# Substitutions in a minibinder for sorting nexin-15

The target is sorting nexin-15, with this sequence: MSRKGKDEFRRLYTVSDPRTHPKGYTEYKVTAQFISKKNPEDIKEVVVWRRYSDFRRLHGDLAFTHRNLFRRLEEFPAFPRAQVFGRFEAAVIEERRKGAEDMLRFTVHIPALNNSPQLKEFFRVRGRPGGRWGPPSPPPPALPWSRGPLPAPRPL

The binder starts from this sequence: SYSRKEKIKIIEELLKFLKKNGLMSDSEYFYFKDAYEDVLNEDDEDNDDIIDEILYYLKKFLQ

Structure prediction before any mutation:
Amino acid sequence: MSRKGKDEFRRLYTVSDPRTHPKGYTEYKVTAQFISKKNPEDIKEVVVWRRYSDFRRLHGDLAFTHRNLFRRLEEFPAFPRAQVFGRFEAAVIEERRKGAEDMLRFTVHIPALNNSPQLKEFFRVRGRPGGRWGPPSPPPPALPWSRGPLPAPRPL
Amino acid sequence: SYSRKEKIKIIEELLKFLKKNGLMSDSEYFYFKDAYEDVLNEDDEDNDDIIDEILYYLKKFLQ
């Protein structure tokens, strides 16, 4: 489907700068750049900070829309599953960053995804205008379990 | 067995109970609350096993 109306912008998505929120979760800087095709010096930028569950919800919504449109003729990119332990290891944080970026970049050339209300809502700025507050909190302990015998972790 | 909604309610009550009664440190509480919040906002069957895993570990704090 072609885009309707005034959408004459090239889009570029970047997911970067993971940090620990004071409440203990990892959040990522998500940058959307909208570059005018007529005037490339006209660049609009939206920055939001989002956590894993925000990406997971977006992934589900976009995958559902994509499946309904393409009837499984083309696979929507995978996104890392939730996990109880190891969420704060650098490798997991990077895997989630890359998966989120790949998901967003996949939408660029698919108008039904690119124009979805879920993607628009995902970039809606809320709360902290201009505010990246204080130094990052230290991450929570990697393995808090110390209360007697541990069961085996669930298989991957 | 319990439905997804019932398990979510049990997790919320367990977290409140464990923290209120000193059975769970602040770091332990935030660690499991973060894992829980990662799956809370989805009606997504792909994470039902993670919900079960959270319940399993939270119950260990009662022993």
């Amino acid at each position: 489907m072609s885009r309707k109306g005034k959408d004459e912008f090239r889009r570029l998505y970047t997911v970067s700068d993971p940090r620990t929120h004071p409440k203990g979760y990892t959040e990522y800087k998500v940058t959307a750049q909208f570059i005018s095709k007529k005037n490339p010096e006209d660049i609009k930028e939206v920055v939001v900070w989002r956590r894993y569950s925000d990406f997971r919800r977006l992934h589900g919504d976009l995958a559902f829309t994509h499946r309904n449109l393409f009837r499984r003729l083309e696979e929507f990119p995978a996104f890392p599953r939730a996990q109880v332990f190891g969420r704060f290891e650098a490798a997991v944080i990077e895997e989630r960053r890359k998966g989120a970026e790949d998901m967003l970049r996949f939408t660029v050339h698919i108008p039904a995804l690119n124009n979805s209300p879920q993607l628009k809502e995902f970039f809606r700025v809320r709360g902290r205008p201009g505010g990246r507050w204080g130094p990052p909190s230290p991450p929570p302990p990697a393995l808090p379990w110390s209360r007697g015998p541990l069961p085996a972790p669930r298989p991957l | 067995s319990y439905s997804r909604k019932e398990k979510i309610k049990i997790i919320e009550e367990l977290l409140k109970f464990l923290k209120k009664n000193g059975l769970m440190s602040d770091s332990e509480y935030f660690y499991f609350k973060d894992a829980y919040e990662d799956v809370l906002n989805e009606d997504d069957e792909d994470n039902d096993d993670i919900i079960d895993e959270i319940l399993y570990y939270l119950k260990k704090f009662l022993q």

All structures and binding outcomes here are predictions from modeled complexes, not measurements.

## 1. L23->I + N47->D

What does L23->I + N47->D do, when the binder's L23 hydrogen-bonds through its backbone to target R147 and N47 has no lasting contact? Predicted binding is about the same, so the starting design remains the running best. I23 makes no regular contact. D47 forms a salt bridge with target R56, but the binder's E42 and D46 lose theirs, so the arginine may simply have changed partners.

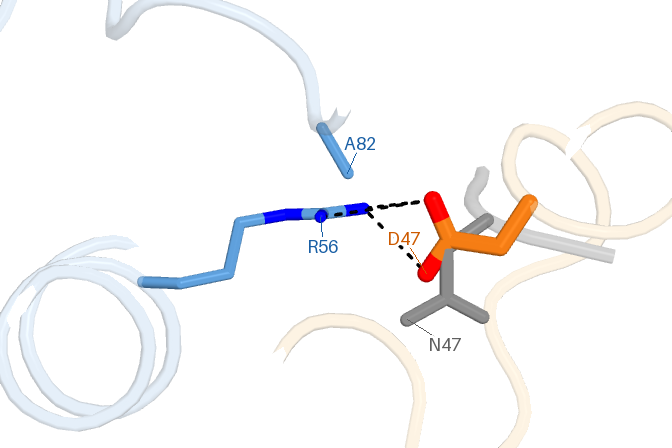
N47->D is shown near target R56 and A82, with the old side chain gray, the new one orange and target residues blue. In every panel, a dashed line is a polar contact in that particular model; the text goes by what most predictions agree on, which may be fewer bonds.

## 2. E37->R + E42->F

The binder's E37 and E42 form salt bridges with target R51 and R56, respectively, so how does E37->R + E42->F fare? It comes out far behind in the prediction, with no reliable placement on the target. Removing acids beside these arginines and adding a positive charge plausibly turns attraction into repulsion.

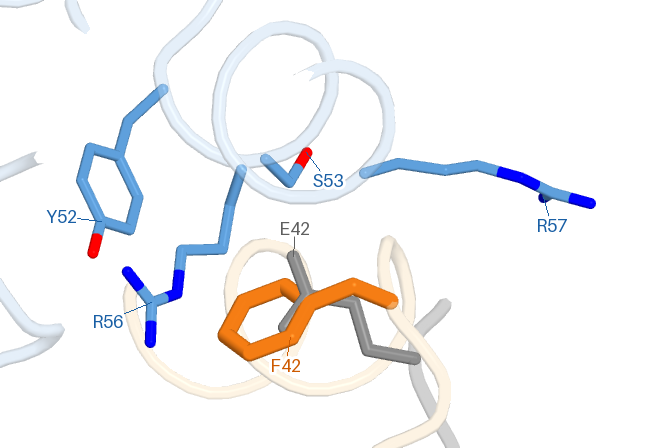
E42->F is overlaid on the earlier design's pose, near target Y52, S53, R56 and R57.

## 3. D38->W + D46->Y

Binder D38 pairs with target R51 and R96 and rests against Y52, while binder D46 pairs with target R56 and hydrogen-bonds to R81. What follows from D38->W + D46->Y? Predicted affinity falls steeply, and the binder's position becomes uncertain. The large rings cannot replace the lost charges and may crowd the site, though either substitution could be responsible.

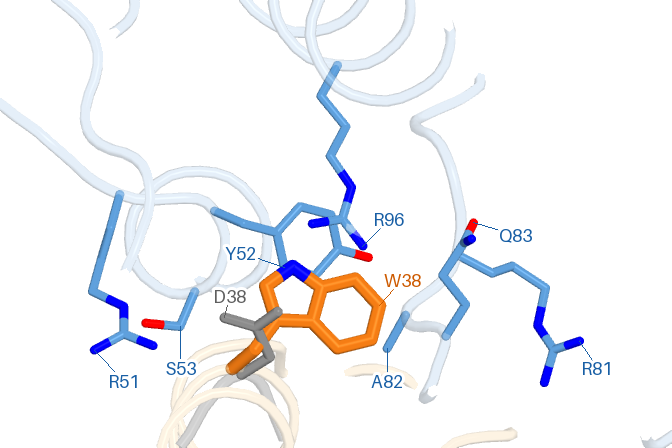
D38->W is superimposed on the earlier pose among target R51, Y52, Q83 and R96.

## 4. D34->W + Y56->V

Binder D34 lies against target Y25 and forms salt bridges with R51 and R87, while binder Y56 touches target P151. Where does D34->W + Y56->V lead? The pair is predicted to destabilize the complex greatly, and no dependable pose emerges. Losing the acid between the arginines is a likely cause, although the smaller side chain at 56 may contribute.

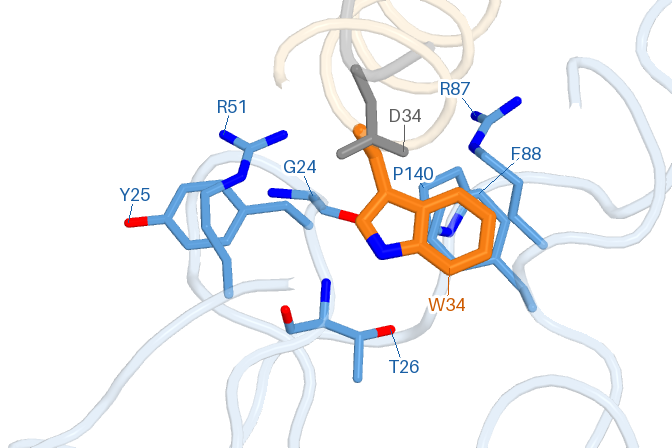
D34->W is placed on the earlier pose beside target Y25, R51, R87 and F88.

## 5. F30->Y + I54->L

What comes of F30->Y + I54->L, where the binder's F30 only grazes target K23 and its I54 only grazes target V84? Predicted binding is stronger, and this variant becomes the running best. Y30 still hardly reaches K23, but L54 now settles against V84, and binder I50 gains contact with target Q83. Meanwhile, binder A35 leaves V84 and binder E42 leaves target R56. Leucine's shape may fit the valine better, though the substitutions are not tested separately.

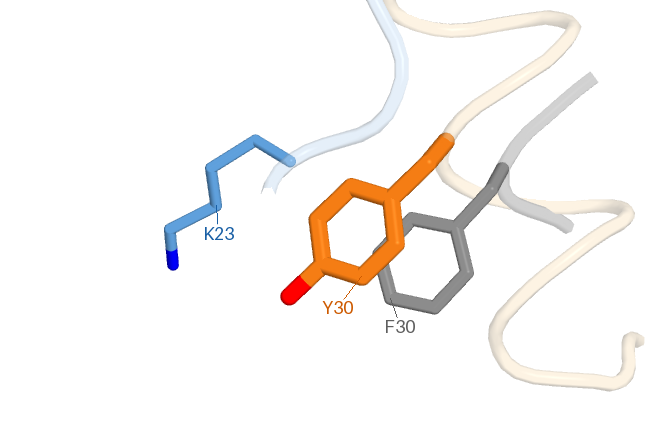
F30->Y is shown beside target K23.

## 6. D38->V + F61->Q

In the running best, D38 touches target Y52 and pairs with target R96, while F61 has no persistent contact. How does D38->V + F61->Q compare? Predicted binding is much weaker, and the complex has no trustworthy arrangement. Valine is compact but uncharged, which suggests that avoiding bulk at 38 is not enough. Replacing F61 could also disturb the binder's own fold.

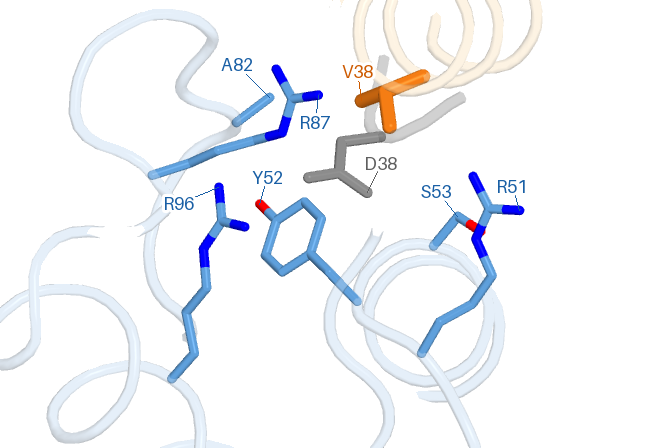
D38->V appears among target R51, Y52, R87 and R96.

## 7. K33->D + I50->V

Binder K33 makes no regular contact, and binder I50 sits against target A82 and Q83, so what does K33->D + I50->V bring? Predicted affinity rises, and both substitutions are carried forward. V50 keeps the same neighbors, D33 finds no partner, and binder E37 loses its salt bridge to target R51. These contacts do not explain the gain, though a more negative binder may suit this arginine-rich surface.

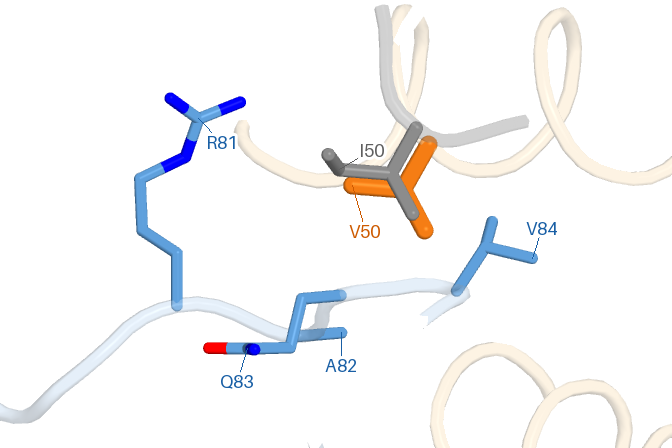
I50->V is shown with target R81, A82, Q83 and V84.

## 8. Y31->L + D46->W

Binder Y31 nestles among target F85, R87, F88 and P141, with hydrogen bonds to the G86 backbone and to R87. Binder D46 still holds target R56 and R81. What happens with Y31->L + D46->W? The variant lands far behind in the prediction, without a credible pose. Leucine lacks tyrosine's broad ring and hydroxyl, and tryptophan puts bulk where an acid was, so either could account for the loss.

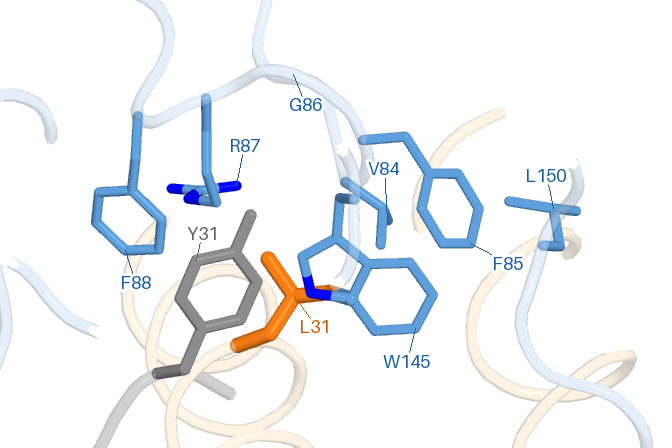
Y31->L is shown by the target loop containing V84, F85, G86, R87 and F88.

## 9. E37->D + D46->S

Binder E37 now touches target R51 without a salt bridge, while binder D46 pairs with target R56 and hydrogen-bonds to R81. What is the effect of E37->D + D46->S? It is predicted to stabilize the complex greatly and gives a new running best.

D37 restores the salt bridge to R51 and adds a hydrogen bond to target S53. S46 hydrogen-bonds to R56 and leans on R81. Binder D38 gains contact with target A82 and a hydrogen bond to the Q83 backbone, while binder K60 leaves target W145. Shorter side chains may let this region seat more closely, but the credit belongs to the pair.

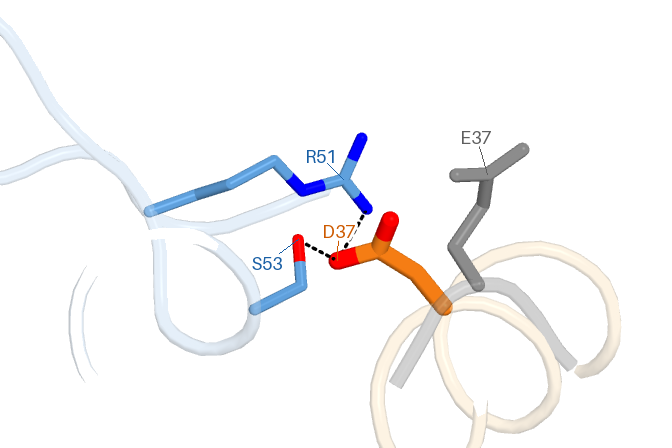
E37->D is shown with target R51 and S53.

## 10. S27->D + D38->Q

How does S27->D + D38->Q fare, given that binder S27 has no lasting contact and D38 engages target Y52, A82, Q83 and R96? Predicted affinity falls. D27 finds no partner, and binder F32 gains contact with target V84. Q38 keeps the aspartate's neighbors, but its link to R96 is a hydrogen bond instead of a salt bridge, so the missing charge is a likely cause.

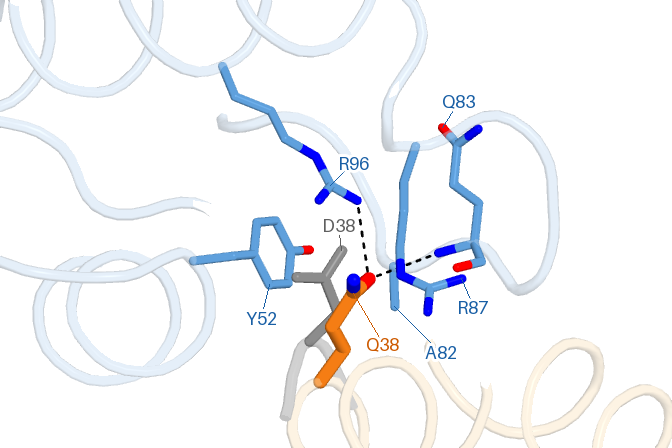
D38->Q is shown among target Y52, A82, Q83, R87 and R96.

## 11. F17->Y + D38->Q

What about F17->Y + D38->Q, which changes a first-helix residue with no regular target contact along with the acid facing target R96? This variant comes out behind in the prediction. Y17 gains no contact, and Q38 again hydrogen-bonds to R96. The binder shifts, and its Y31 trades a hydrogen bond to the backbone of target G86 for one to that of V84. The repeated loss points toward the shared substitution.

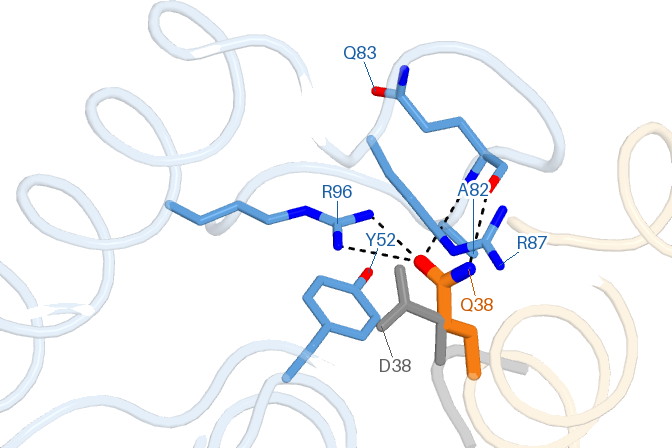
Target Y52, A82, Q83 and R96 surround D38->Q.

## 12. Y30->D + F32->L

In the running best, Y30 rests on target K23 and F32 on target F85. What does Y30->D + F32->L do? Predicted binding is far weaker. D30 makes no lasting contact despite the lysine's opposite charge, and L32 only brushes target V84 and L150. The pose moves, with binder Y31 reaching target W145 and the backbone of binder S46 bonding to target R81. Lost aromatic packing at either position probably outweighs these additions.

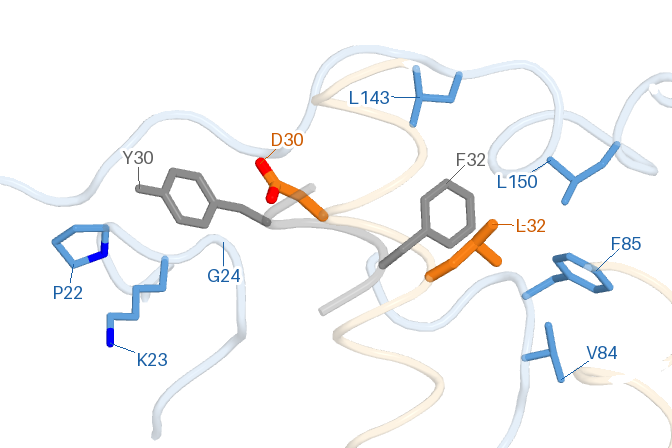
Y30->D + F32->L is shown with target K23, V84, F85 and L150.

## 13. L23->I + F32->Y

With binder L23 now lacking a regular contact and F32 against target F85, where does L23->I + F32->Y lead? Predicted affinity is essentially unchanged, and the running best stays. Y32 keeps F85 and adds target P153. In the shifted pose, binder K60 meets target L156 and the backbone of binder S46 bonds to target R81. Retaining a ring at 32 seems to preserve the packing, while the added contacts bring no evident benefit.

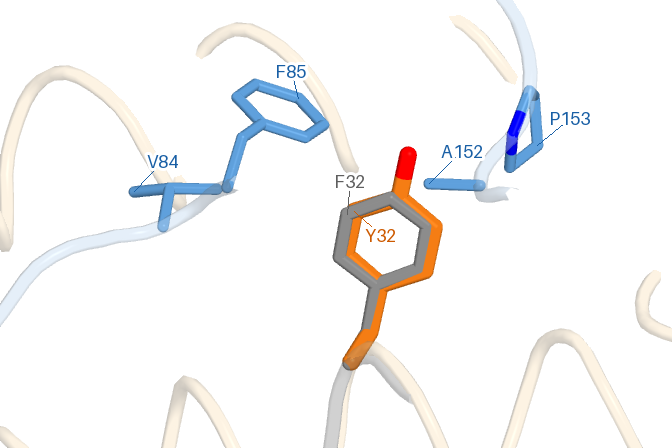
F32->Y is shown near target V84, F85, A152 and P153, with the old binder overlaid on the new pose.

## 14. L23->I + D38->Q

What results from L23->I + D38->Q, altering that unengaged loop residue and the binder's salt bridge to target R96? The pair is predicted to destabilize the complex. I23 stays unengaged, and Q38 hydrogen-bonds to R96. Binder Y31 gains a bond to the backbone of target V84, while binder L54 loses contact with that valine. Since L23->I also appears in variants with unchanged predictions, D38->Q is the likelier cause.

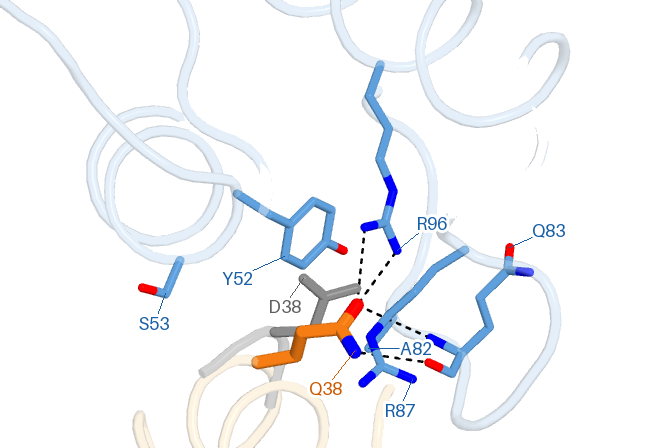
D38->Q appears beside target Y52, S53, A82, Q83 and R96.

## 15. D26->E + D38->Q

Binder D26 has no persistent contact, and D38 sits between target Y52, A82, Q83 and R96, so how does D26->E + D38->Q compare? Predicted binding is weaker. E26 finds no partner, binder E53 gains target F85, and binder Y31 loses its bond to target G86. Q38 once more offers R96 a neutral amide. Its poor showing alongside different substitutions suggests that the charge at 38 matters.

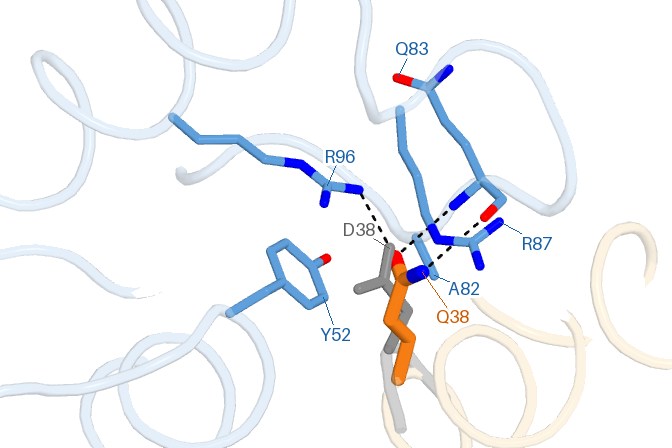
D38->Q is drawn with target Y52, Q83, R87 and R96.

## 16. A35->T + D38->G

Binder A35 only skims target Q83, V84 and R87, while D38 bonds to target R96 and the Q83 backbone. What happens with A35->T + D38->G? Predicted affinity falls sharply. T35 presses against V84 and hydrogen-bonds to R87, but G38 scarcely reaches target Y52, S53 and A82. Binder Y31 and F32 also gain contact with V84 as L54 loses it. The new contacts apparently cannot repay the loss of the aspartate, and glycine may also loosen the helix.

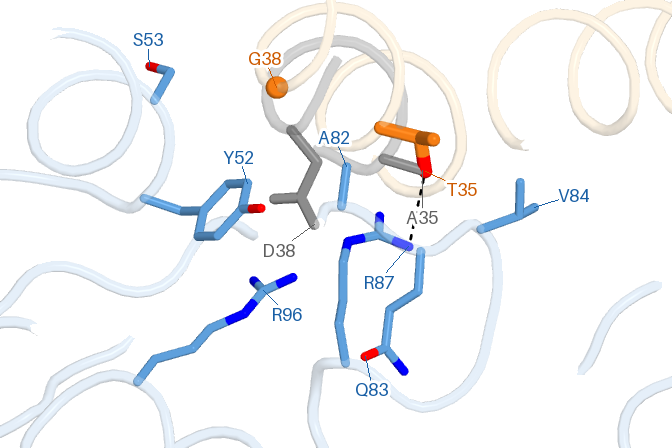
A35->T + D38->G is shown with target Y52, Q83, V84, R87 and R96.

## The final design and what the predictions favor

The best design overall is variant 9, which carries F30->Y + K33->D + E37->D + D46->S + I50->V + I54->L and comes out far ahead of the start in the prediction.

Its sequence is: SYSRKEKIKIIEELLKFLKKNGLMSDSEYYYFDDAYDDVLNEDDESNDDVIDELLYYLKKFLQ

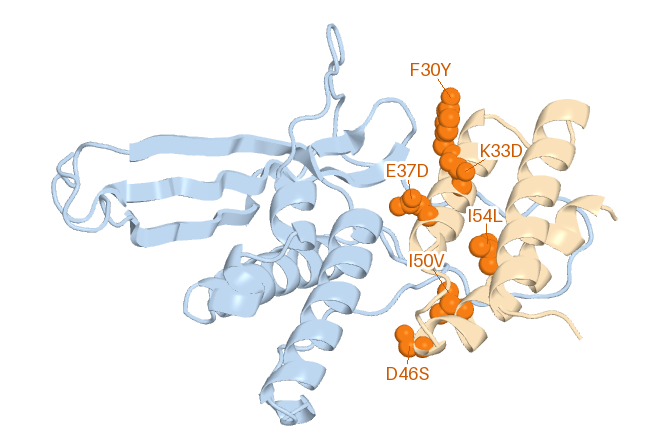
The whole final complex shows the target in pale blue and the binder in pale orange, with side chains that differ from the start as orange spheres.

The predictions favor short acidic side chains along the binder's second helix, facing the target's arginines. D34 pairs with target R51 and R87, D37 with target R51, and D38 with target R96. The evidence is strongest at 38, where every variant carrying glutamine, valine, glycine or tryptophan falls behind.

Beside these acids, the favored binder has aromatic rings: Y31 against the target loop from F85 to F88, phenylalanine or tyrosine at 32 against target F85, and Y30 against target K23. Farther along, binder D44 and the small, polar S46 meet target R56. The third helix lines the target stretch from A82 to F85 with V50, E53, L54 and Y57, and modest aliphatic side chains suit positions 50 and 54.

The predictions disfavor variants that put large rings at 34, 38, 42 or 46, reverse the charge at 37, or strip the rings from 30 to 32. Because the substitutions come in pairs, these preferences for single positions remain inferences.